# Tuning a minibinder against an Olleya acyl-CoA thioester hydrolase

The target is an acyl-CoA thioester hydrolase from Olleya.

Target sequence: MKSYSQTLTVTPNDLDELNHVNNVKYIEWVNQVAKAHWVTHATQQILDQYFWVLISHHIDYKQEIVLGQTVTLNTYVKSCQGLTSIRVVEILVDGKICAYSETKWCLIHTENNKPARITSEIITLFQ

Starting binder sequence: SREDELANRLHDMFEAVLDEIEAAGSKARMRELMREFMRRYRRIVAEQGFDEEEERFLRRLLGLFVNSLLHAIRNA

The two are predicted to dock like this:
């Protein structure tokens, strides 16, 4: 199971009125690292033919994140079969999980916006 | 899982009805085919007795199928 990571540093624009990272920002980070993982591993032909649509998002907020902290976004695909995939995103500070996310996605053909079965080629990209 | 099996069944139904819509000679027939698809979906959900979480998943997936079918009807 291949994982993908990015890092970023918390800025004032990320904060809520309690000086903690805004919960909406966590969702932005989840989408950011998920897209980066897909784009980095998929061939141009696959990117031209397919995209993913979010079906559901579960997120557990375990620890607040504050200004100046370095955040690691780590992601991997937990399951990928049939029409849907389940992606894990872990949001970490100093090796400790501050938020845990599972997202479920449906594969779509770009040309006709038609839901598509996940091909063995795509499954292999995440293994 | 039960969700995965139904998703596959709905996808098979979707592909079959899409083929019929693409072969239909009028938009009135296409809309009738869409209504038939919806009736079949509702019947299956009623017969299987899914819980709320399963039904939410299926409704979101249904929305993707319906969007694709409506697109096909509009561009026919």
């Amino acid at each position: 199971m291949k994982s993908y990571s990015q890092t970023l540093t918390v800025t004032p624009n990320d904060l809520d009125e309690l000086n903690h990272v805004n919960n909406v920002k966590y969702i932005e980070w989840v989408n950011q690292v998920a897209k980066a993982h897909w784009v980095t591993h998929a061939t141009q032909q696959i990117l031209d033919q397919y995209f993913w649509v979010l079906i559901s998002h579960h997120i557990d907020y375990k620890q607040e994140i504050v200004l100046g902290q370095t955040v690691t976004l780590n992601t991997y695909v937990k399951s990928c079969q049939g029409l849907t995939s389940i992606r894990v995103v872990e949001i970490l500070v100093d090796g400790k999980i501050c938020a845990y996310s599972e997202t479920k996605w449906c594969l779509i053909h770009t040309e006709n916006n038609k839901p598509a079965r996940i091909t063995s080629e795509i499954i292999t990209l995440f293994q | 899982s039960r969700e995965d099996e139904l998703a596959n069944r709905l996808h098979d139904m979707f592909e079959a009805v899409l083929d019929e819509i693409e072969a239909a000679g009028s938009k009135a027939r296409m809309r009738e085919l869409m209504r038939e698809f919806m009736r079949r979906y509702r019947r299956i959900v009623a017969e299987q007795g899914f819980d709320e979480e399963e039904e939410r998943f299926l409704r979101r997936l249904l929305g993707l199928f319906v969007n694709s079918l409506l697109h096909a009807i509009r561009n026919a």

Every structure here is predicted, and every verdict on binding is computed from the modelled interface rather than measured.

## Helix 3 along the target's strands and loop

What happens with R60->F, given that the binder's R60 lies against I55 on a target strand? The mutation is predicted to be deleterious, so the starting design remains the parent, the best design so far. The variant has no reliable bound arrangement from which to read contacts. Arginine's flexibility or polar tip may supply something that a phenyl ring lacks.

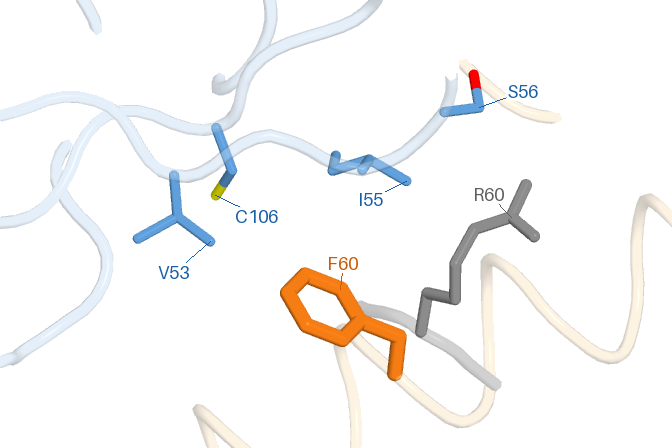
R60->F is shown near target V53, I55, S56 and C106, with the old side chain gray, the new one orange and target residues blue. Here and below, any dashes link polar atoms that lie close in one sampled model; the text follows the consensus of the predictions, so the two can differ.

The binder's L64 rests on target V53, C106 and I108, so does moving its branch point with L64->I matter? The change is predicted to be neutral and is not kept. Isoleucine still meets V53 and C106 but exchanges I108 for target P115, plausibly trading one nonpolar contact for an equivalent.

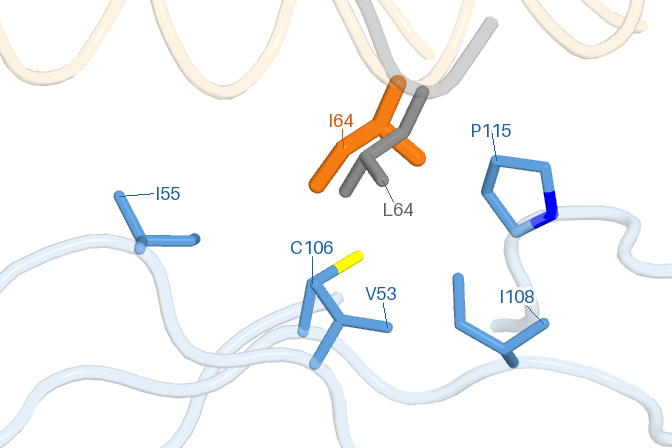
L64->I is shown among target V53, I55, C106, I108 and P115.

What about S68->A, which takes the hydroxyl from a binder serine that only grazes the target loop from N112 to P115? The prediction is neutral, and the parent keeps its serine. Alanine settles against target K114, and the hydroxyl appears to contribute little in this setting.

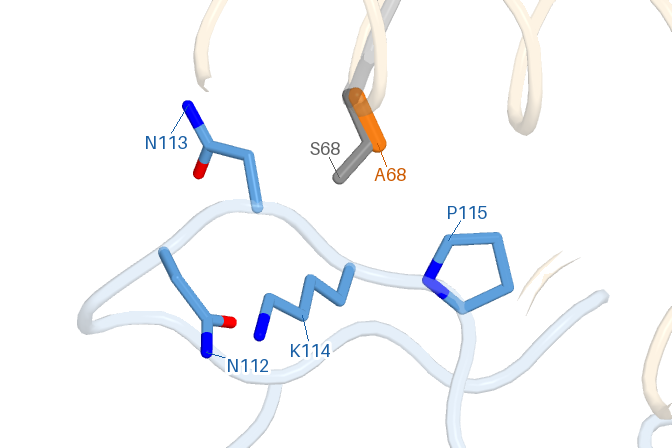
S68->A appears beside target N112, N113, K114 and P115.

## Toward the ends of the helices

On helix 1, the binder's E3 forms a salt bridge with target K104. How does E3->D fare, with the same charge on a shorter side chain? It is predicted to be strongly deleterious, and the binder can no longer be placed with confidence. Aspartate may fall short of the lysine, and it also favors helices less than glutamate does.

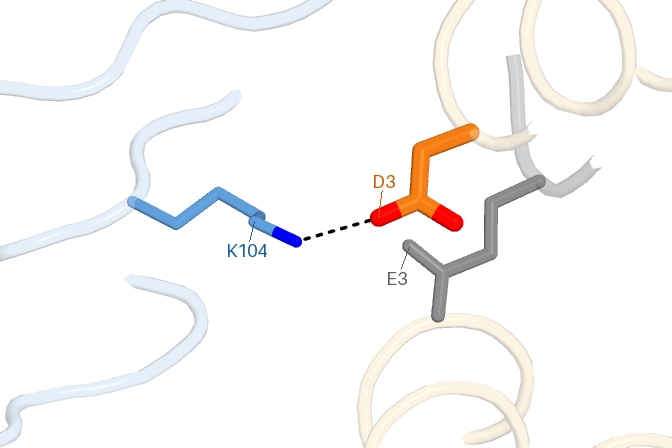
E3->D is drawn with target K104.

What follows from I21->V, at a binder position with no lasting contact with the target? This mutation is predicted to be beneficial, and the variant becomes the parent. Valine makes no lasting contact either, so the contacts do not explain the gain. A change in how the binder's own helices fit together is one possibility.

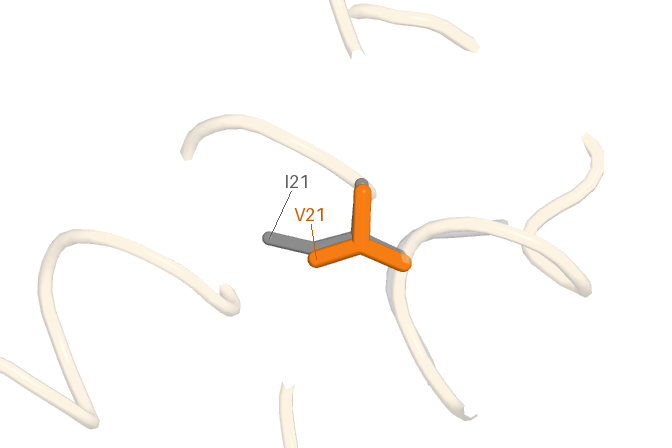
I21->V is shown with no target residue near enough to draw.

The binder's H71 leans on target N112; what does exchanging its ring through H71->F do? The exchange is predicted to be neutral, and histidine stays. Phenylalanine leans on the same asparagine, which suggests that either ring can provide the surface this contact uses.

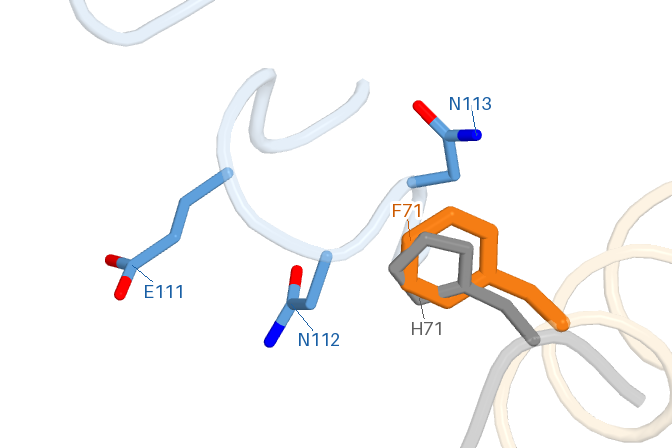
H71->F appears alongside target E111, N112 and N113.

## Helix 1 and the target's loops

The binder's A7 just brushes target L83, while its F14 sits against target K114 and P115. What comes of enlarging both with A7->L + F14->W? Together they are predicted to be strongly deleterious. No trustworthy complex emerges, and although crowding is a reasonable guess, neither mutation can be blamed individually.

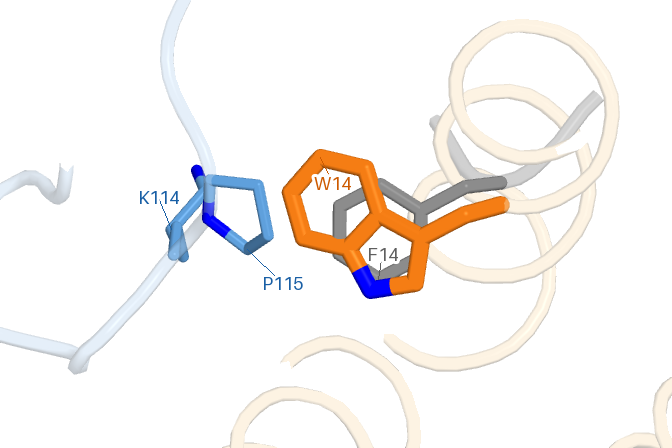
F14->W is shown beside target K114 and P115.

The binder's H11 touches target L83, P115 and R117, with hydrogen bonds to R117 and the P115 backbone. How does H11->E, placing an acid near that arginine, turn out? The predicted effect is strongly deleterious, with no dependable placement of the binder. Histidine probably suits this spot by combining packing with hydrogen bonding, whereas charged glutamate has no ring and cannot donate a hydrogen bond from its side chain.

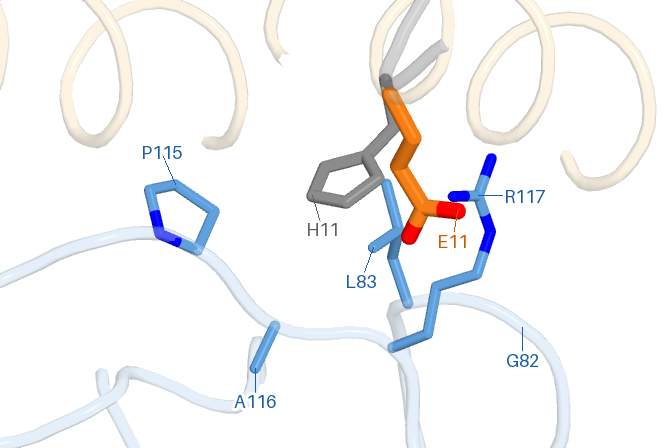
H11->E is laid onto the parent's pose, near target G82, L83, P115, A116 and R117.

And F14->Q, which puts an amide in place of the binder ring lying on target K114 and P115? This too is predicted to be strongly deleterious, and the bound geometry is uncertain. Proline and the hydrocarbon stem of lysine offer a nonpolar surface that phenylalanine likely covers better than glutamine. The earlier tryptophan variant, though it carries a second mutation, cautions against assuming that any ring will do.

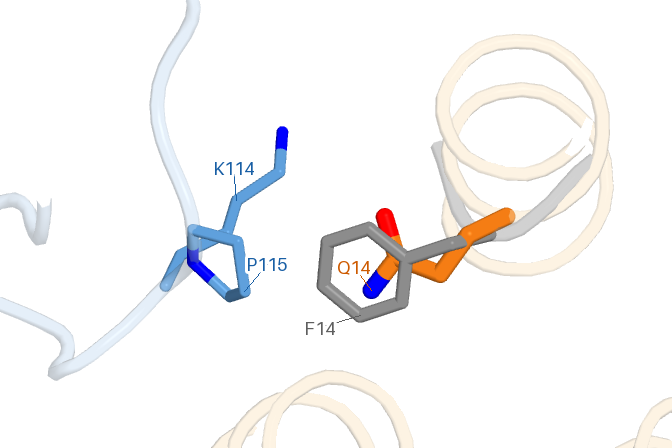
F14->Q is drawn with target K114 and P115.

The binder's D4 hardly reaches target T84, so what does the larger side chain of D4->Y bring? The variant is predicted to be deleterious. Tyrosine meets target Q81 and G82 and hydrogen-bonds to the G82 backbone, while binder F65 picks up target L83. However, binder H11 stops packing against target P115, so the new contacts may come at the expense of a more valuable one.

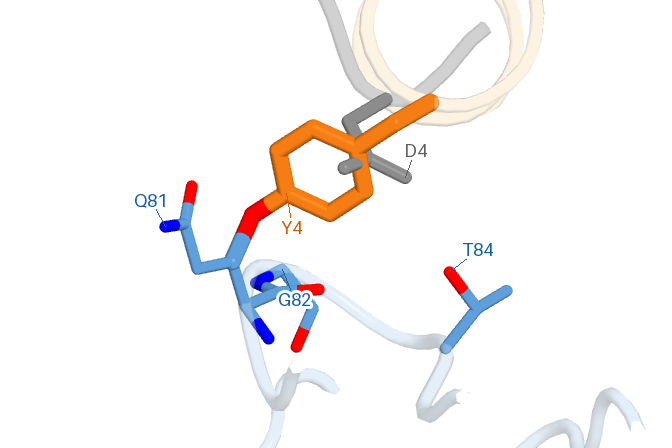
D4->Y appears near target Q81, G82 and T84.

What of N8->W, where the binder's asparagine is linked to target R117 by a backbone hydrogen bond? A deleterious effect is predicted. Tryptophan lies against target G82 and R117, but the hydrogen bond is gone, and the added surface apparently does not make up for it.

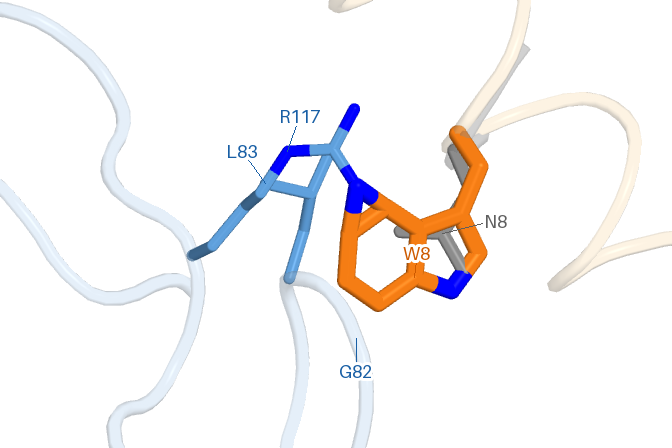
N8->W is shown with target G82, L83 and R117.

The binder's L18 rests against target K114. Does an aromatic replacement, L18->Y, make a difference? It is predicted to be strongly beneficial, and Y18 joins V21 in the parent. Tyrosine keeps the contact with K114, while binder S68, over on helix 3, now touches that lysine and hydrogen-bonds to the target's N112 backbone. The broad ring may cover the lysine's stem better and help seat the loop against both helices.

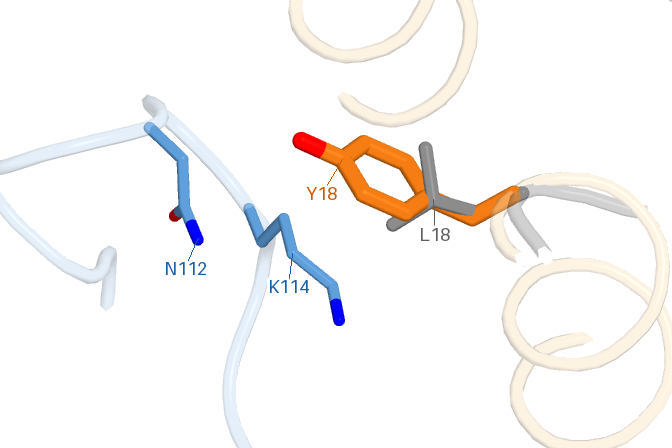
L18->Y appears beside target N112 and K114.

What if binder N8, with its backbone hydrogen bond to target R117, takes on a charge through N8->D? The outcome is predicted to be neutral, so asparagine remains. Aspartate preserves the bond and adds a salt bridge to R117, and binder L64 gains contact with target V53. The new pairing may add little because binder D12 already engages that arginine, or because charges pay to shed water.

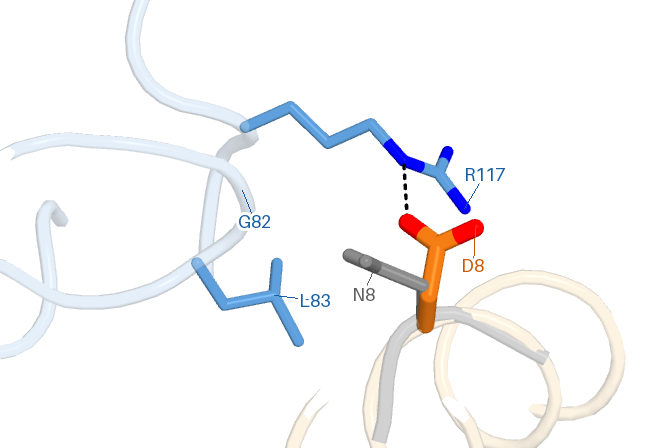
N8->D is drawn near target G82, L83 and R117.

## Polar side chains across both helices

Binder D12 forms a salt bridge with target R117, and in this parent binder R60 both lies on target I55 and hydrogen-bonds to the L54 backbone. How does D12->E + R60->V compare? The pair is predicted to be deleterious. Glutamate keeps the bridge and valine still touches I55, but the bond to L54 disappears. Binder H11 also loses its packing and hydrogen bond with R117, while binder N8 gains a hydrogen bond to it. Either set of losses could matter, and the two mutations' effects cannot be separated.

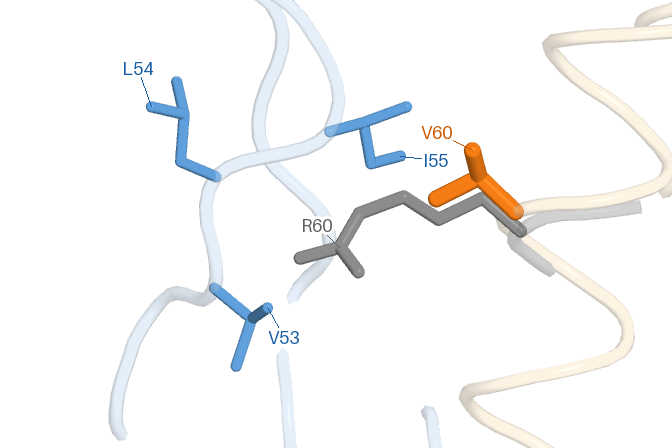
R60->V is shown beside target V53, L54 and I55.

What does a nonpolar residue do in H11->I, replacing the binder histidine that contacts target L83, P115 and R117 and hydrogen-bonds to the latter two? It is predicted to be deleterious. Isoleucine fits against target L83, A116 and R117 but makes neither hydrogen bond, and binder E15 switches its salt bridge from target K114 to R117. Taken with the glutamate variant, this suggests that neither bulk nor charge alone replaces histidine.

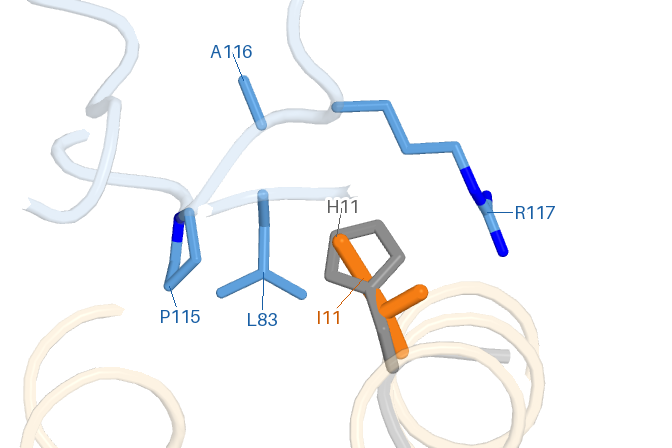
H11->I appears among target L83, P115, A116 and R117.

Binder E3 pairs with target K104, while binder S68 touches target K114 and bonds to the N112 backbone. Where does E3->Y + S68->D lead? The prediction is strongly deleterious, and no convincing bound structure results. Tyrosine cannot form the salt bridge, and aspartate lacks serine's hydrogen-donating hydroxyl. The earlier sensitivity of position 3 makes it a suspect, but either mutation or both could be responsible.

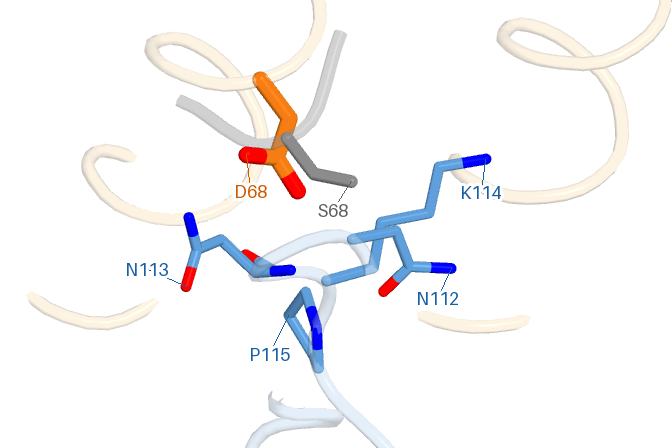
S68->D is drawn with target N112, N113, K114 and P115.

Does one extra methylene matter in N67->Q, where the binder's asparagine only skims target N113? The mutation is predicted to be deleterious. Glutamine finds no consistent partner, and its neighbor S68 loses the hydrogen bond to the target's N112 backbone. The longer side chain may unsettle how this part of helix 3 meets the loop.

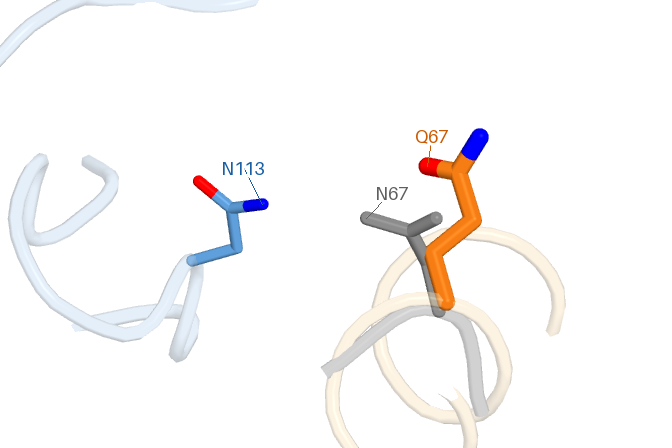
N67->Q is shown near target N113.

How does R60->F behave in the present parent, whose arginine lies on target I55 and bonds to the L54 backbone? As in the starting design, it is predicted to be deleterious. This time the contacts can be read: phenylalanine covers target V53 and I55 but gives up the hydrogen bond. Both phenylalanine variants and the valine-containing pair fit the idea that this strand favors a polar partner as well as packing.

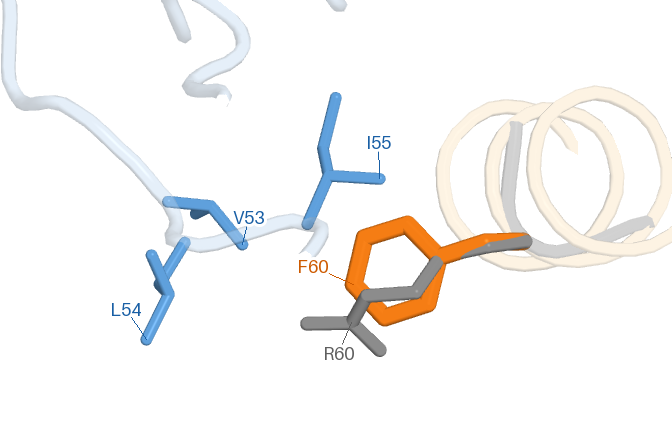
R60->F appears beside target V53, L54 and I55.

Binder R9 has no persistent target contact, whereas binder S68 touches target K114 and bonds to the N112 backbone. What is the effect of R9->K + S68->A? The combination is predicted to be beneficial, and both mutations are kept. Lysine only brushes target R117, alanine retains the K114 contact without the hydrogen bond, and binder N8 gains packing against R117. Alanine's preference for helices may help, as may a better fit around the target arginine. S68->A alone is neutral in the starting design, but that is a different parent, so the credit cannot be assigned.

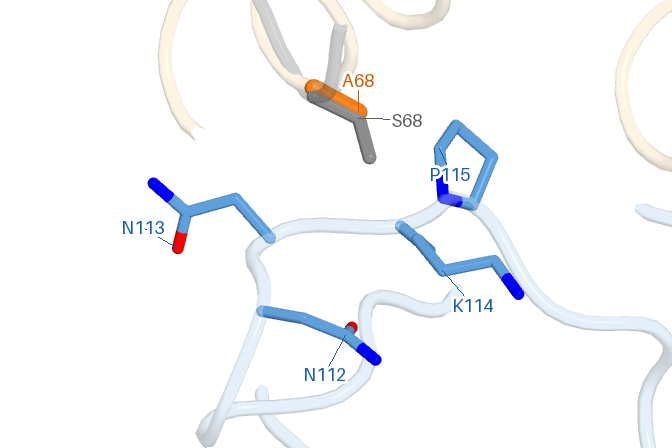
S68->A is shown alongside target N112, N113, K114 and P115.

## The whole interface

The best design overall carries R9->K + L18->Y + I21->V + S68->A. Relative to the start, this set is predicted to be strongly beneficial, and its interface is modelled with confidence.

Final binder sequence: SREDELANKLHDMFEAVYDEVEAAGSKARMRELMREFMRRYRRIVAEQGFDEEEERFLRRLLGLFVNALLHAIRNA

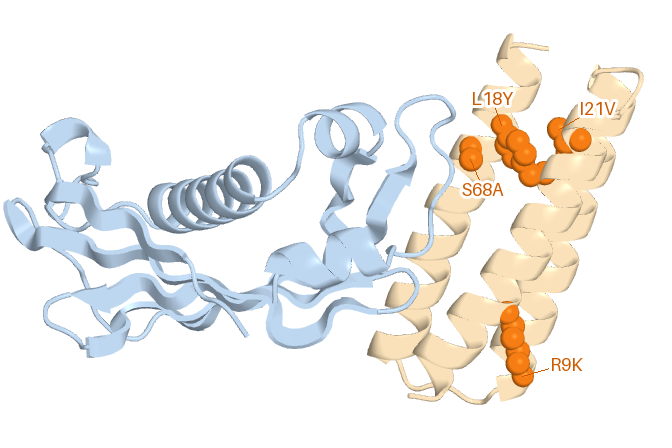
The whole final complex is shown with the target pale blue, the binder pale orange and the side chains that differ from the start as orange spheres.

What, then, does this target want? The predictions favor a binder that holds the target loop from N112 to R117 with two helices. On binder helix 1, that means histidine at 11 to pack and hydrogen-bond, phenylalanine at 14 against target K114 and P115, and tyrosine at 18 along K114. Binder D12 and E15 supply acids for target R117 and K114, while asparagine or aspartate at binder position 8 preserves the backbone hydrogen bond. Glutamate is also favored at binder position 3, although its bridge to target K104 is not among the final design's contacts.

On helix 3, binder F57, L61, L64 and F65 provide nonpolar packing, and arginine is favored at 60, where it reaches the target's L54 backbone. Binder position 68 suits a small side chain, while 64 tolerates isoleucine and 71 phenylalanine. Away from the contacts, valine is preferred to isoleucine at 21.

The predictions argue against bulky aromatics at binder positions 4, 8 and 60, against shortening E3 or lengthening N67, and against giving up the rings of H11 and F14. Extra contacts bring no reliable predicted gain, especially when they displace those that already hold the target loop.